A glutamate juts from a helix of MraZ, a transcriptional regulator from Rhodobacterales, right into the patch where a designed nanobody is modelled to sit. An arginine lies one turn away, with small hydrophobic residues alongside and loops and strands at the edges. Every structure and outcome described here is a computational prediction, untested at the bench.

Target sequence: MAVGFAGTYHQKVDGKGRVSVPLKMRRVIEAGDPDWDTEKGGTVHLVFGSHLKGYVQGYTVAQFARLEERILSLKESNPMRDRMQRMILGKSTPLDVDKSGRTILPKEIREKLGVDDAGMDLRYVGLGDRFEVWPAPDYVERVEVEDEAWLAEQGEGFNLLAALAED

Starting nanobody: QVQLVESGGGLVQAGGSLRLSCAASGFTVSDNNTYWYRQAPGKEREWVAAILSIGGILRYADSVKGRFTISRDNAKNTVYLQMNSLKPEDTAVYYCNVEVANPNDWADEYWGQGTQVTVSA

In silico complex, binder last:
Amino acid sequence: MAVGFAGTYHQKVDGKGRVSVPLKMRRVIEAGDPDWDTEKGGTVHLVFGSHLKGYVQGYTVAQFARLEERILSLKESNPMRDRMQRMILGKSTPLDVDKSGRTILPKEIREKLGVDDAGMDLRYVGLGDRFEVWPAPDYVERVEVEDEAWLAEQGEGFNLLAALAED
Amino acid sequence: QVQLVESGGGLVQAGGSLRLSCAASGFTVSDNNTYWYRQAPGKEREWVAAILSIGGILRYADSVKGRFTISRDNAKNTVYLQMNSLKPEDTAVYYCNVEVANPNDWADEYWGQGTQVTVSA
Repeated sequence: MAVGFAGTYHQKVDGKGRVSVPLKMRRVIEAGDPDWDTEKGGTVHLVFGSHLKGYVQGYTVAQFARLEERILSLKESNPMRDRMQRMILGKSTPLDVDKSGRTILPKEIREKLGVDDAGMDLRYVGLGDRFEVWPAPDYVERVEVEDEAWLAEQGEGFNLLAALAED
Repeated sequence: QVQLVESGGGLVQAGGSLRLSCAASGFTVSDNNTYWYRQAPGKEREWVAAILSIGGILRYADSVKGRFTISRDNAKNTVYLQMNSLKPEDTAVYYCNVEVANPNDWADEYWGQGTQVTVSA
């Protein structure tokens, strides 16, 4: 993976779904979109399948194309192929972003995140080959707290990077 | 303080070449996308070329593809626009543009003052 999302960002979405992608993530989206128009912007793909509980995943055009290729390369006899097609490809939407990264979240995404007329604080999290968008309190409660508990279960001198050697 | 200073413009005959420079200070050019724009008299400013921080990806407007080359020199913190096979319709003020992250992870946009390029028939 040559180019990927990294970092954690805080953004707000208003009650009409208006939101901006943070600049450093917009640069990844721009680089990953062969048809990005410097004046008009381009496209990001959002996935909102039922396997994602109250959050969504985002992909650049190039990242989504690679994910699609991998899913379609599974053998037709693999029962996970149809499930991934429905949950990932079928529950995805291309979303227009302008050159500054501004966009409007469509209804299905607002419903997935629980955005109402008051808007919401969001957490954007870069994970390399994708990013995730969470309601900010849910990310703290479900991800950060759980990661801290998991770390507390590891022994003294635990080295997270050592897992890279296990392949 | 972010600053962009364009240079290298001038008068040239059609078919000639010029190299524009955009010297940057207050930020690192390799960490940011840098764009060249131009504005001819009586026309709107139009995008010409880009060099992206990620992957060093180069992008060009259709009107200049094959004739112009954007590059950067990280040691000099400078972005260049090599313009070959110039045409009278390339006559414009050329501007360097960058977006730099502010502390809130939004973009602050900066422009140079421009350098005049005039291509005579």

Numbering runs sequentially along each chain and follows no antibody scheme. That glutamate is the target's Glu30, and it accepts hydrogen bonds from Asn33 and Tyr35 in the binder's CDR1 loop. The arginine, Arg27, bonds to the binder's Asn32 and backbone. CDR2 covers the helix around target Ala31, CDR3 reaches target Leu23 and Tyr9, and the framework meets the loop carrying target Thr38 and Glu39. All substitutions are in the binder, and each variant is built on and compared with the current lead, initially this starting design.

Asp31Glu/Asn33Phe/Ser53Tyr/Asp105Glu ranks far lower than the start. The variant cannot be placed reliably on the target, so its contacts are unknown. Phenylalanine cannot supply the hydrogen bond that Asn33 gives target Glu30, and tyrosine may crowd target Arg27, which Ser53 only grazes, but no single substitution can be blamed.

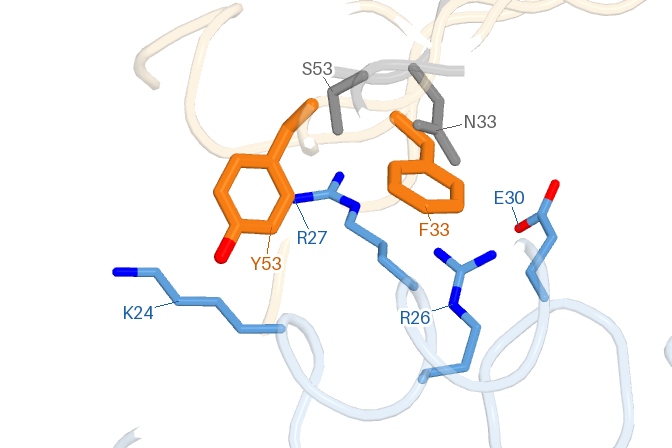
Asn33Phe and Ser53Tyr near target Lys24, Arg26, Arg27 and Glu30, with old side chains in gray, new ones in orange and target residues in blue. Here and below, any dashes link polar atoms that lie close in one sampled model; the text follows the consensus of the predictions, so the two can differ.

Glu99Lys, in CDR3, is predicted to improve binding and becomes the current lead. The glutamate forms a salt bridge with target Arg26. Lysine gives that up and rests against target Leu23, while the backbone keeps its hydrogen bond to target Arg27. Laying lysine's long hydrocarbon stem against a leucine may be worth more here than an ion pair.

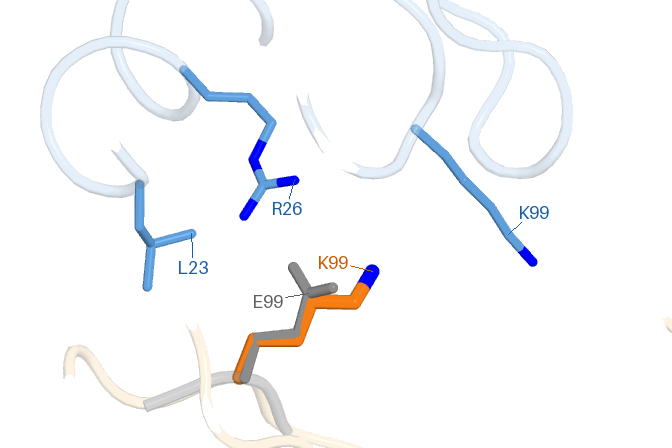
Glu99Lys with the target's Leu23, Arg26 and Lys99.

Trp106Asn also outperforms the current lead in silico and is carried forward. This CDR3 position trades a bulky ring against target Ser20 for a hydrogen bond to target Gln11. Nearby, binder Asp105 gains a bond to the backbone of target His10, and binder Lys99 bonds to the backbone of the target's own Lys99. The loop seems to settle well enough to offset the lysine's closer approach to the positive target Arg26.

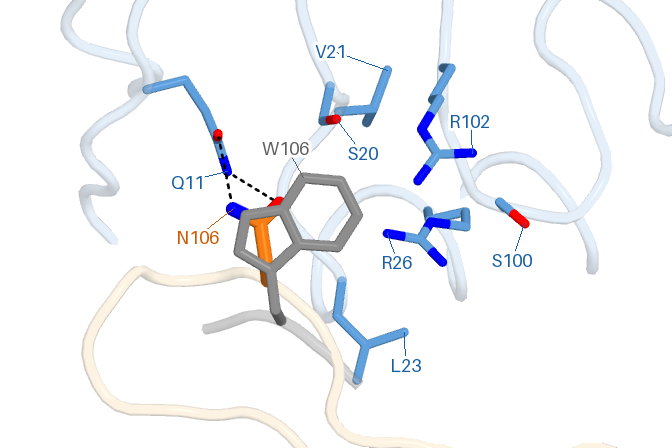
Trp106Asn among target residues including Gln11, Ser20 and Leu23.

Lys99Asp is predicted to be severely damaging. Aspartate forms salt bridges with the target's Arg26 and Lys99, but loses the contact with target Leu23 and the bond to the target Lys99 backbone. Binder Asp105 also lets go of target His10. Reach appears to matter more at this position than complementary charge.

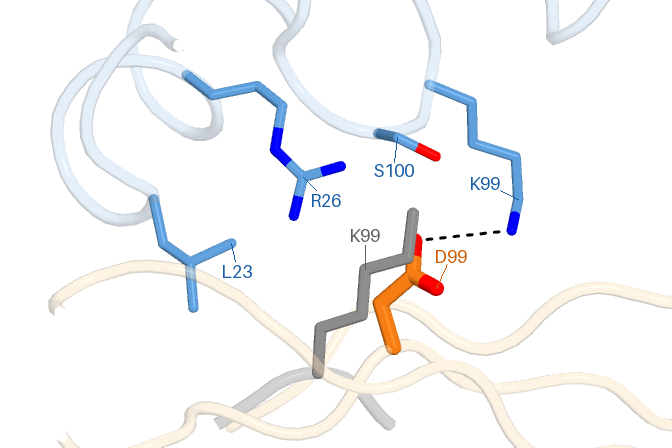
Lys99Asp beside target Leu23, Arg26, Lys99 and Ser100.

With Asn32Gly, in CDR1, the design ranks much lower, and no dependable arrangement of the complex emerges. Glycine has no side chain to replace the asparagine's hydrogen bond to target Arg27, and it may also loosen the loop that presents binder Asn33.

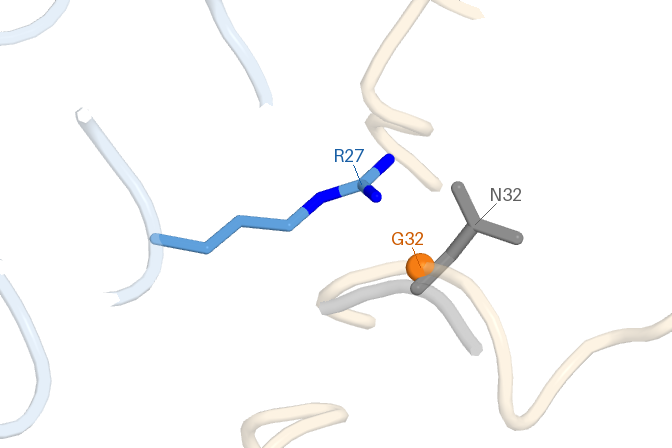
Asn32Gly near target Arg27, with the variant laid onto the earlier design's pose.

Asp105Asn is predicted to impair binding. The CDR3 residue still touches target Tyr9 and pairs backbone to backbone with target Leu23, but its bond to the target His10 backbone disappears, as does the one from binder Asn106 to target Gln11. Binder Arg59 gains a bond to the backbone of target Ala31, apparently too little to compensate. In this version of the loop, the carboxylate probably helps position its neighbor.

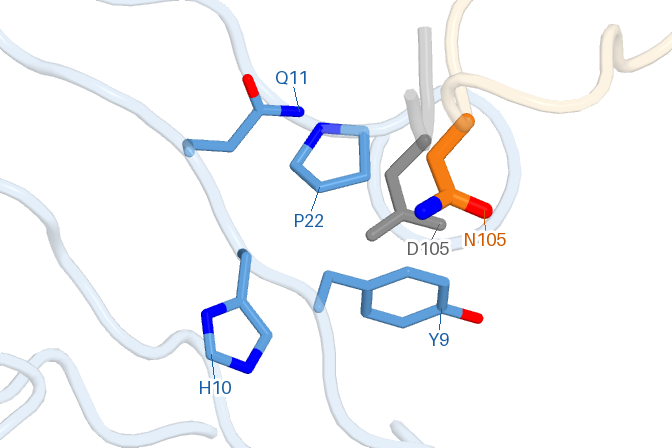
Asp105Asn with target Tyr9, His10, Gln11 and Pro22.

Asn33Glu/Leu52Tyr/Arg59Met/Asn104Thr underperforms badly in silico and yields no trustworthy placement. Glutamate at 33 would face the like charge of target Glu30, and methionine cannot reproduce Arg59's hydrogen bonds to the backbone of target Glu30 and Asp33. Both are plausible causes, though neither is separated from the extra bulk at 52 or the change at the peripheral position 104.

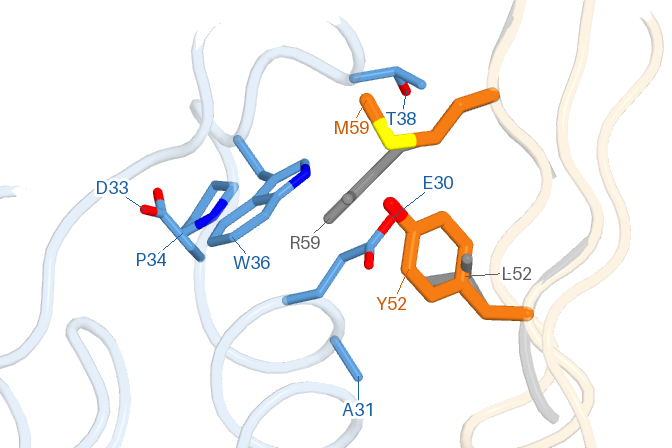
Arg59Met and Leu52Tyr laid onto the earlier design's pose, near target Glu30, Ala31, Asp33 and Trp36.

Val100Ile is predicted to be tolerated, ranking about level with the current lead, which stays in place. Either side chain at this CDR3 position only brushes target Leu23 and Arg27, so an extra carbon presumably has little to act on.

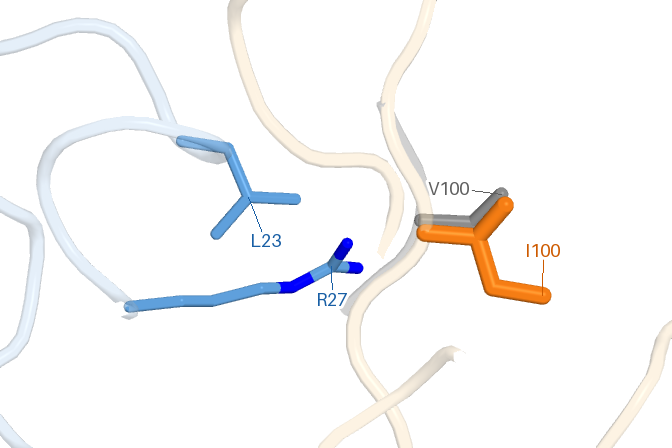
Val100Ile beside target Leu23 and Arg27.

The combination Ile54Val/Lys99Glu/Asp105Asn/Asn106Gly ranks lower. In CDR2, valine keeps the isoleucine's contacts with the target helix and adds target Val3. In CDR3, Glu99 restores the salt bridge to target Arg26 at the expense of lysine's side-chain contacts, and the bonds to target His10 and Gln11 vanish. The CDR3 losses are the likelier cause, given how Glu99 and Asn105 fare individually.

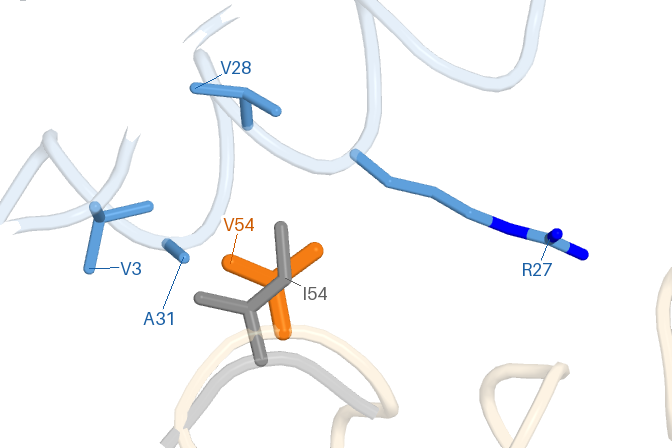
Ile54Val with target Val3, Arg27, Val28 and Ala31.

Asn33Gln is predicted to impair binding sharply. Glutamine still hydrogen-bonds to target Glu30 and now leans on target Arg27, but binder Tyr35 loses its own bond to Glu30, and binder Leu52 comes away from target Ala31. A single added methylene seems enough to push the surrounding contacts out of register.

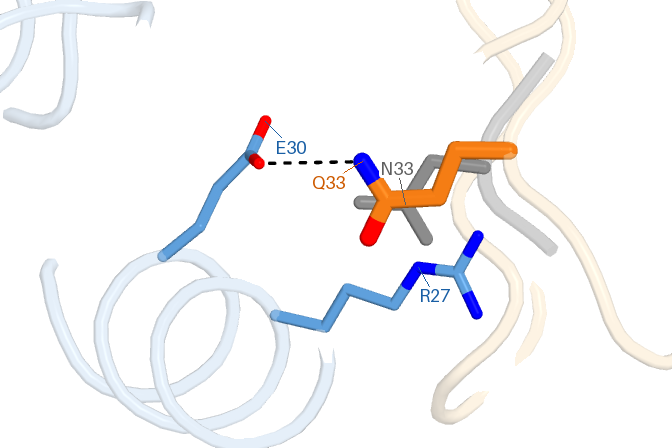
Asn33Gln with target Arg27 and Glu30.

Asp105Tyr drops the design far down the ranking. The ring lies against target Tyr9 and His10, and the backbone pairing with target Leu23 survives. As with asparagine here, however, the hydrogen bond to His10 goes, along with binder Asn106's bond to target Gln11. Aromatic surface looks like a poor exchange for that polar network.

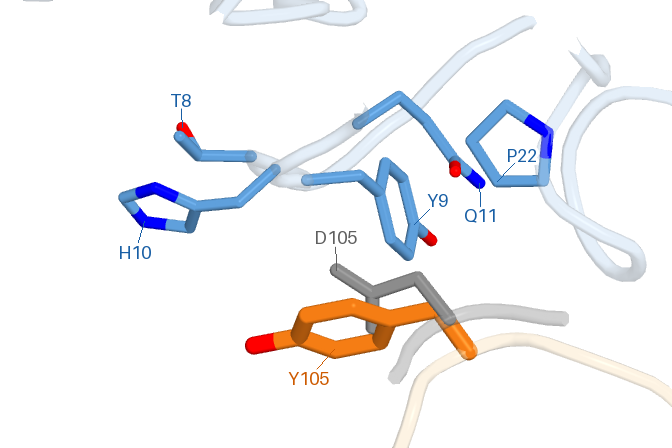
Asp105Tyr among target Thr8, Tyr9, His10, Gln11 and Pro22.

Tyr35His/Ser53His/Ile54Val/Asn106Gly is predicted to be highly damaging, and the complex is too uncertain for its contacts to be read. Histidine may fall short of target Glu30, which Tyr35 reaches with its hydroxyl, and glycine lacks the amide that bonds to target Gln11. The share of each substitution is unknown.

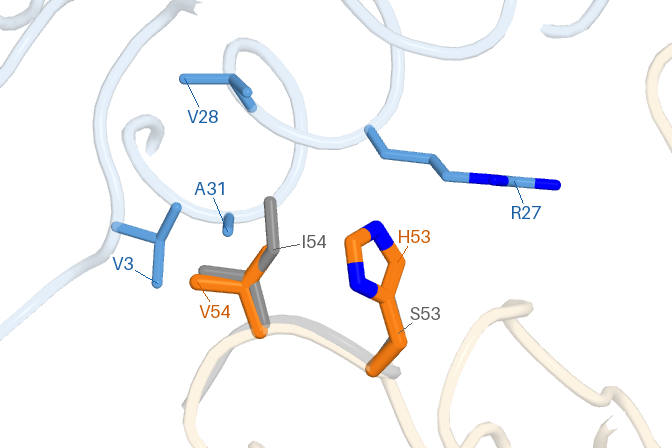
Ile54Val and Ser53His laid onto the earlier design's pose, with target Val3, Arg27, Val28 and Ala31.

Asn32Arg underperforms in silico by a wide margin. The hydrogen bond to target Arg27 is lost, and the new arginine forms a salt bridge with target Asp117, outside the original site. This suggests a shifted binding mode, perhaps because a long, positive side chain fits poorly beside Arg27. As with glycine, the compact amide appears to be missed.

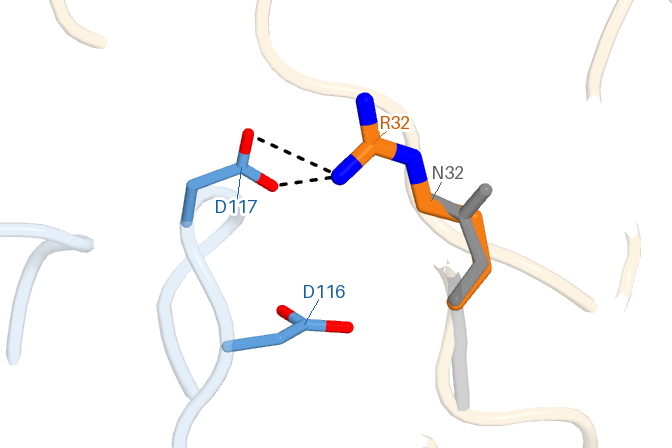
Asn32Arg near target Asp116 and Asp117, with the old binder laid onto the new pose.

Ile54Val/Ala101Glu/Asp105Asn/Asn106Leu is predicted to be advantageous, and all four substitutions pass into the current lead. Where Ala101 hardly reaches the target, glutamate lies along target Lys24 and forms a salt bridge with it. Val54 adds target Val3, Leu106 swaps the bond to target Gln11 for contact with target Ser20, and binder Arg59 gains a bond to the target Ala31 backbone.

Asn105 again lacks the bond to target His10, which may cost less once its neighbor no longer depends on a precisely aimed hydrogen bond. The new salt bridge is an appealing explanation for the gain, but no variant tests it alone.

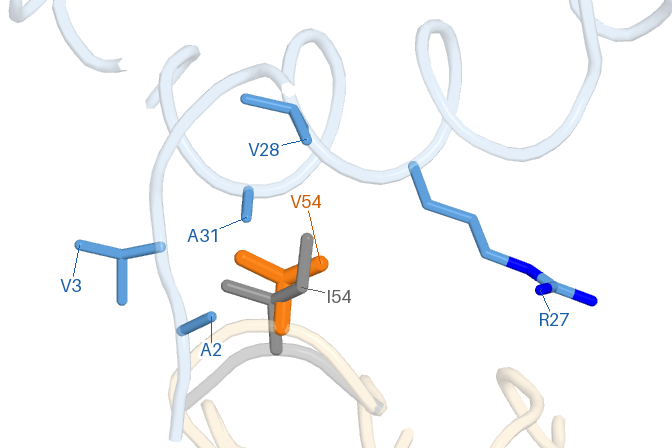
Ile54Val among target Ala2, Val3, Arg27, Val28 and Ala31.

Ala107Tyr, in CDR3, ranks lower than this new lead. Tyrosine keeps alanine's contact with target Leu23 and also touches and hydrogen-bonds to target Ser100. The contacts alone do not explain the decline.

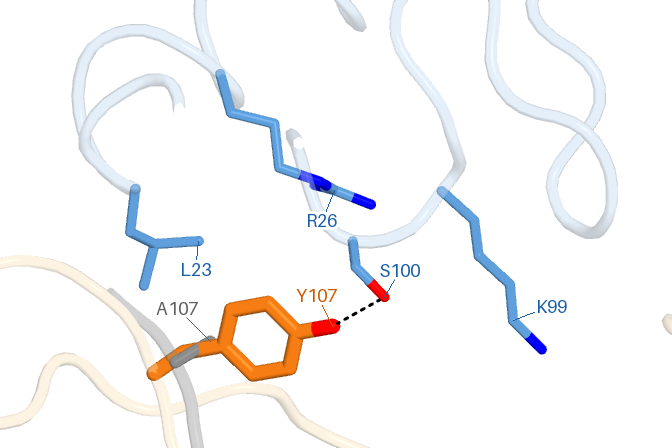
Ala107Tyr with target Leu23, Arg26, Lys99 and Ser100.

For Val54Tyr, the prediction is impaired binding. The ring still meets target Val3, Arg27 and Val28 but loses Ala31, which both valine and isoleucine reach. A compact, branched side chain probably follows this mostly nonpolar surface more closely.

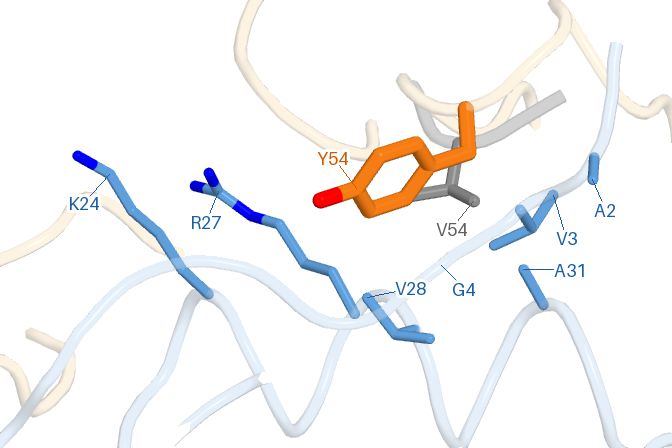
Val54Tyr among target residues including Val3, Arg27, Val28 and Ala31.

Asn33Thr/Leu52Phe/Arg59Asn/Leu106Val ranks far lower, with no convincing fit to the target. Threonine may miss target Glu30, asparagine lacks arginine's reach to the target backbone, and phenylalanine adds bulk where Leu52 sits against target Glu30 and Ala31. Any of these, or the shorter side chain facing target Ser20, could contribute.

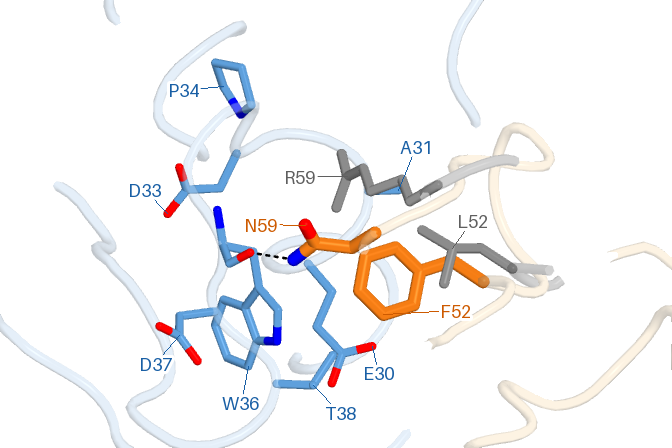
Arg59Asn and Leu52Phe near target residues including Glu30, Ala31, Asp33 and Trp36.

Tyr35Phe is predicted to be strongly damaging. The ring stays against target Thr38, but without the hydroxyl it cannot hydrogen-bond to target Glu30, and binder Arg59 loses its bond to the target Ala31 backbone. So large an effect from removing one oxygen suggests that the bond to Glu30 anchors this part of the interface.

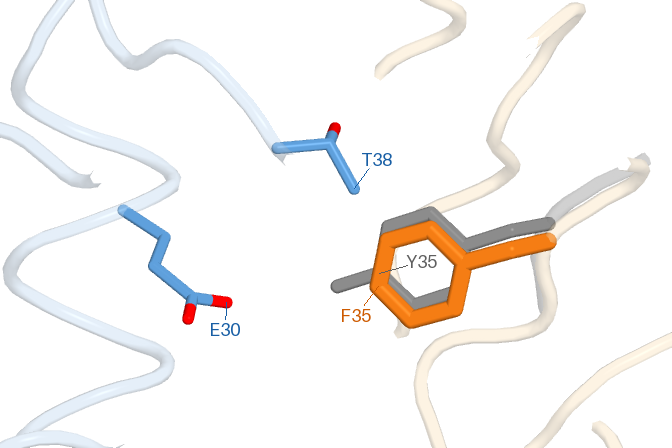
Tyr35Phe with target Glu30 and Thr38.

The best design overall is Ile54Val/Glu99Lys/Ala101Glu/Asp105Asn/Trp106Leu. It ranks far higher than the start, and its interface is predicted with confidence.

Its sequence: QVQLVESGGGLVQAGGSLRLSCAASGFTVSDNNTYWYRQAPGKEREWVAAILSVGGILRYADSVKGRFTISRDNAKNTVYLQMNSLKPEDTAVYYCNVKVENPNNLADEYWGQGTQVTVSA

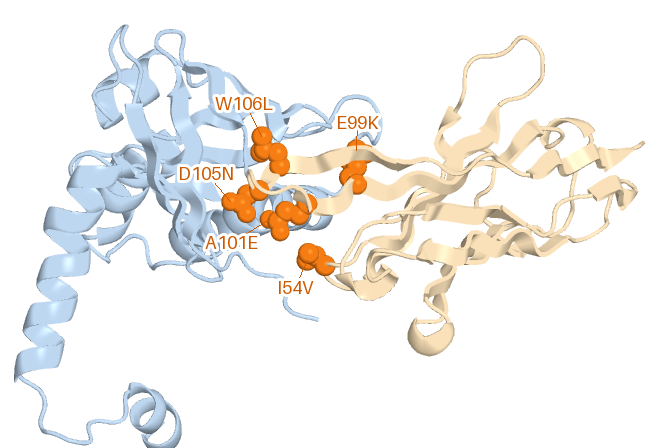
The whole final complex, with the target in pale blue, the binder in pale orange and the side chains that differ from the start as orange spheres.

Against MraZ, the predictions favor precisely sized polar partners for the target's Glu30 and Arg27. On the binder, that means asparagine at 32 and 33 and a hydroxyl-bearing tyrosine at 35. Around this core, the best design keeps aliphatic side chains at 52, 54 and 57 against the helix, Arg59 bonded to the target backbone, and framework Tyr37 and Trp47 against target Glu39 and Thr38, although most of these are never varied alone.

CDR3 has more room for change. Lysine is favored over either acid at 99, though in the best design only its backbone bond to target Arg27 remains. Glutamate at 101, facing target Lys24, does well in combination with Val54, Asn105 and Leu106, whereas Asn106 does better beside Asp105. The predictions argue against tyrosine at 54, 105 or 107, against assuming that an added salt bridge must help, and above all against disturbing the CDR1 hydrogen bonds, even with a substitution that looks conservative.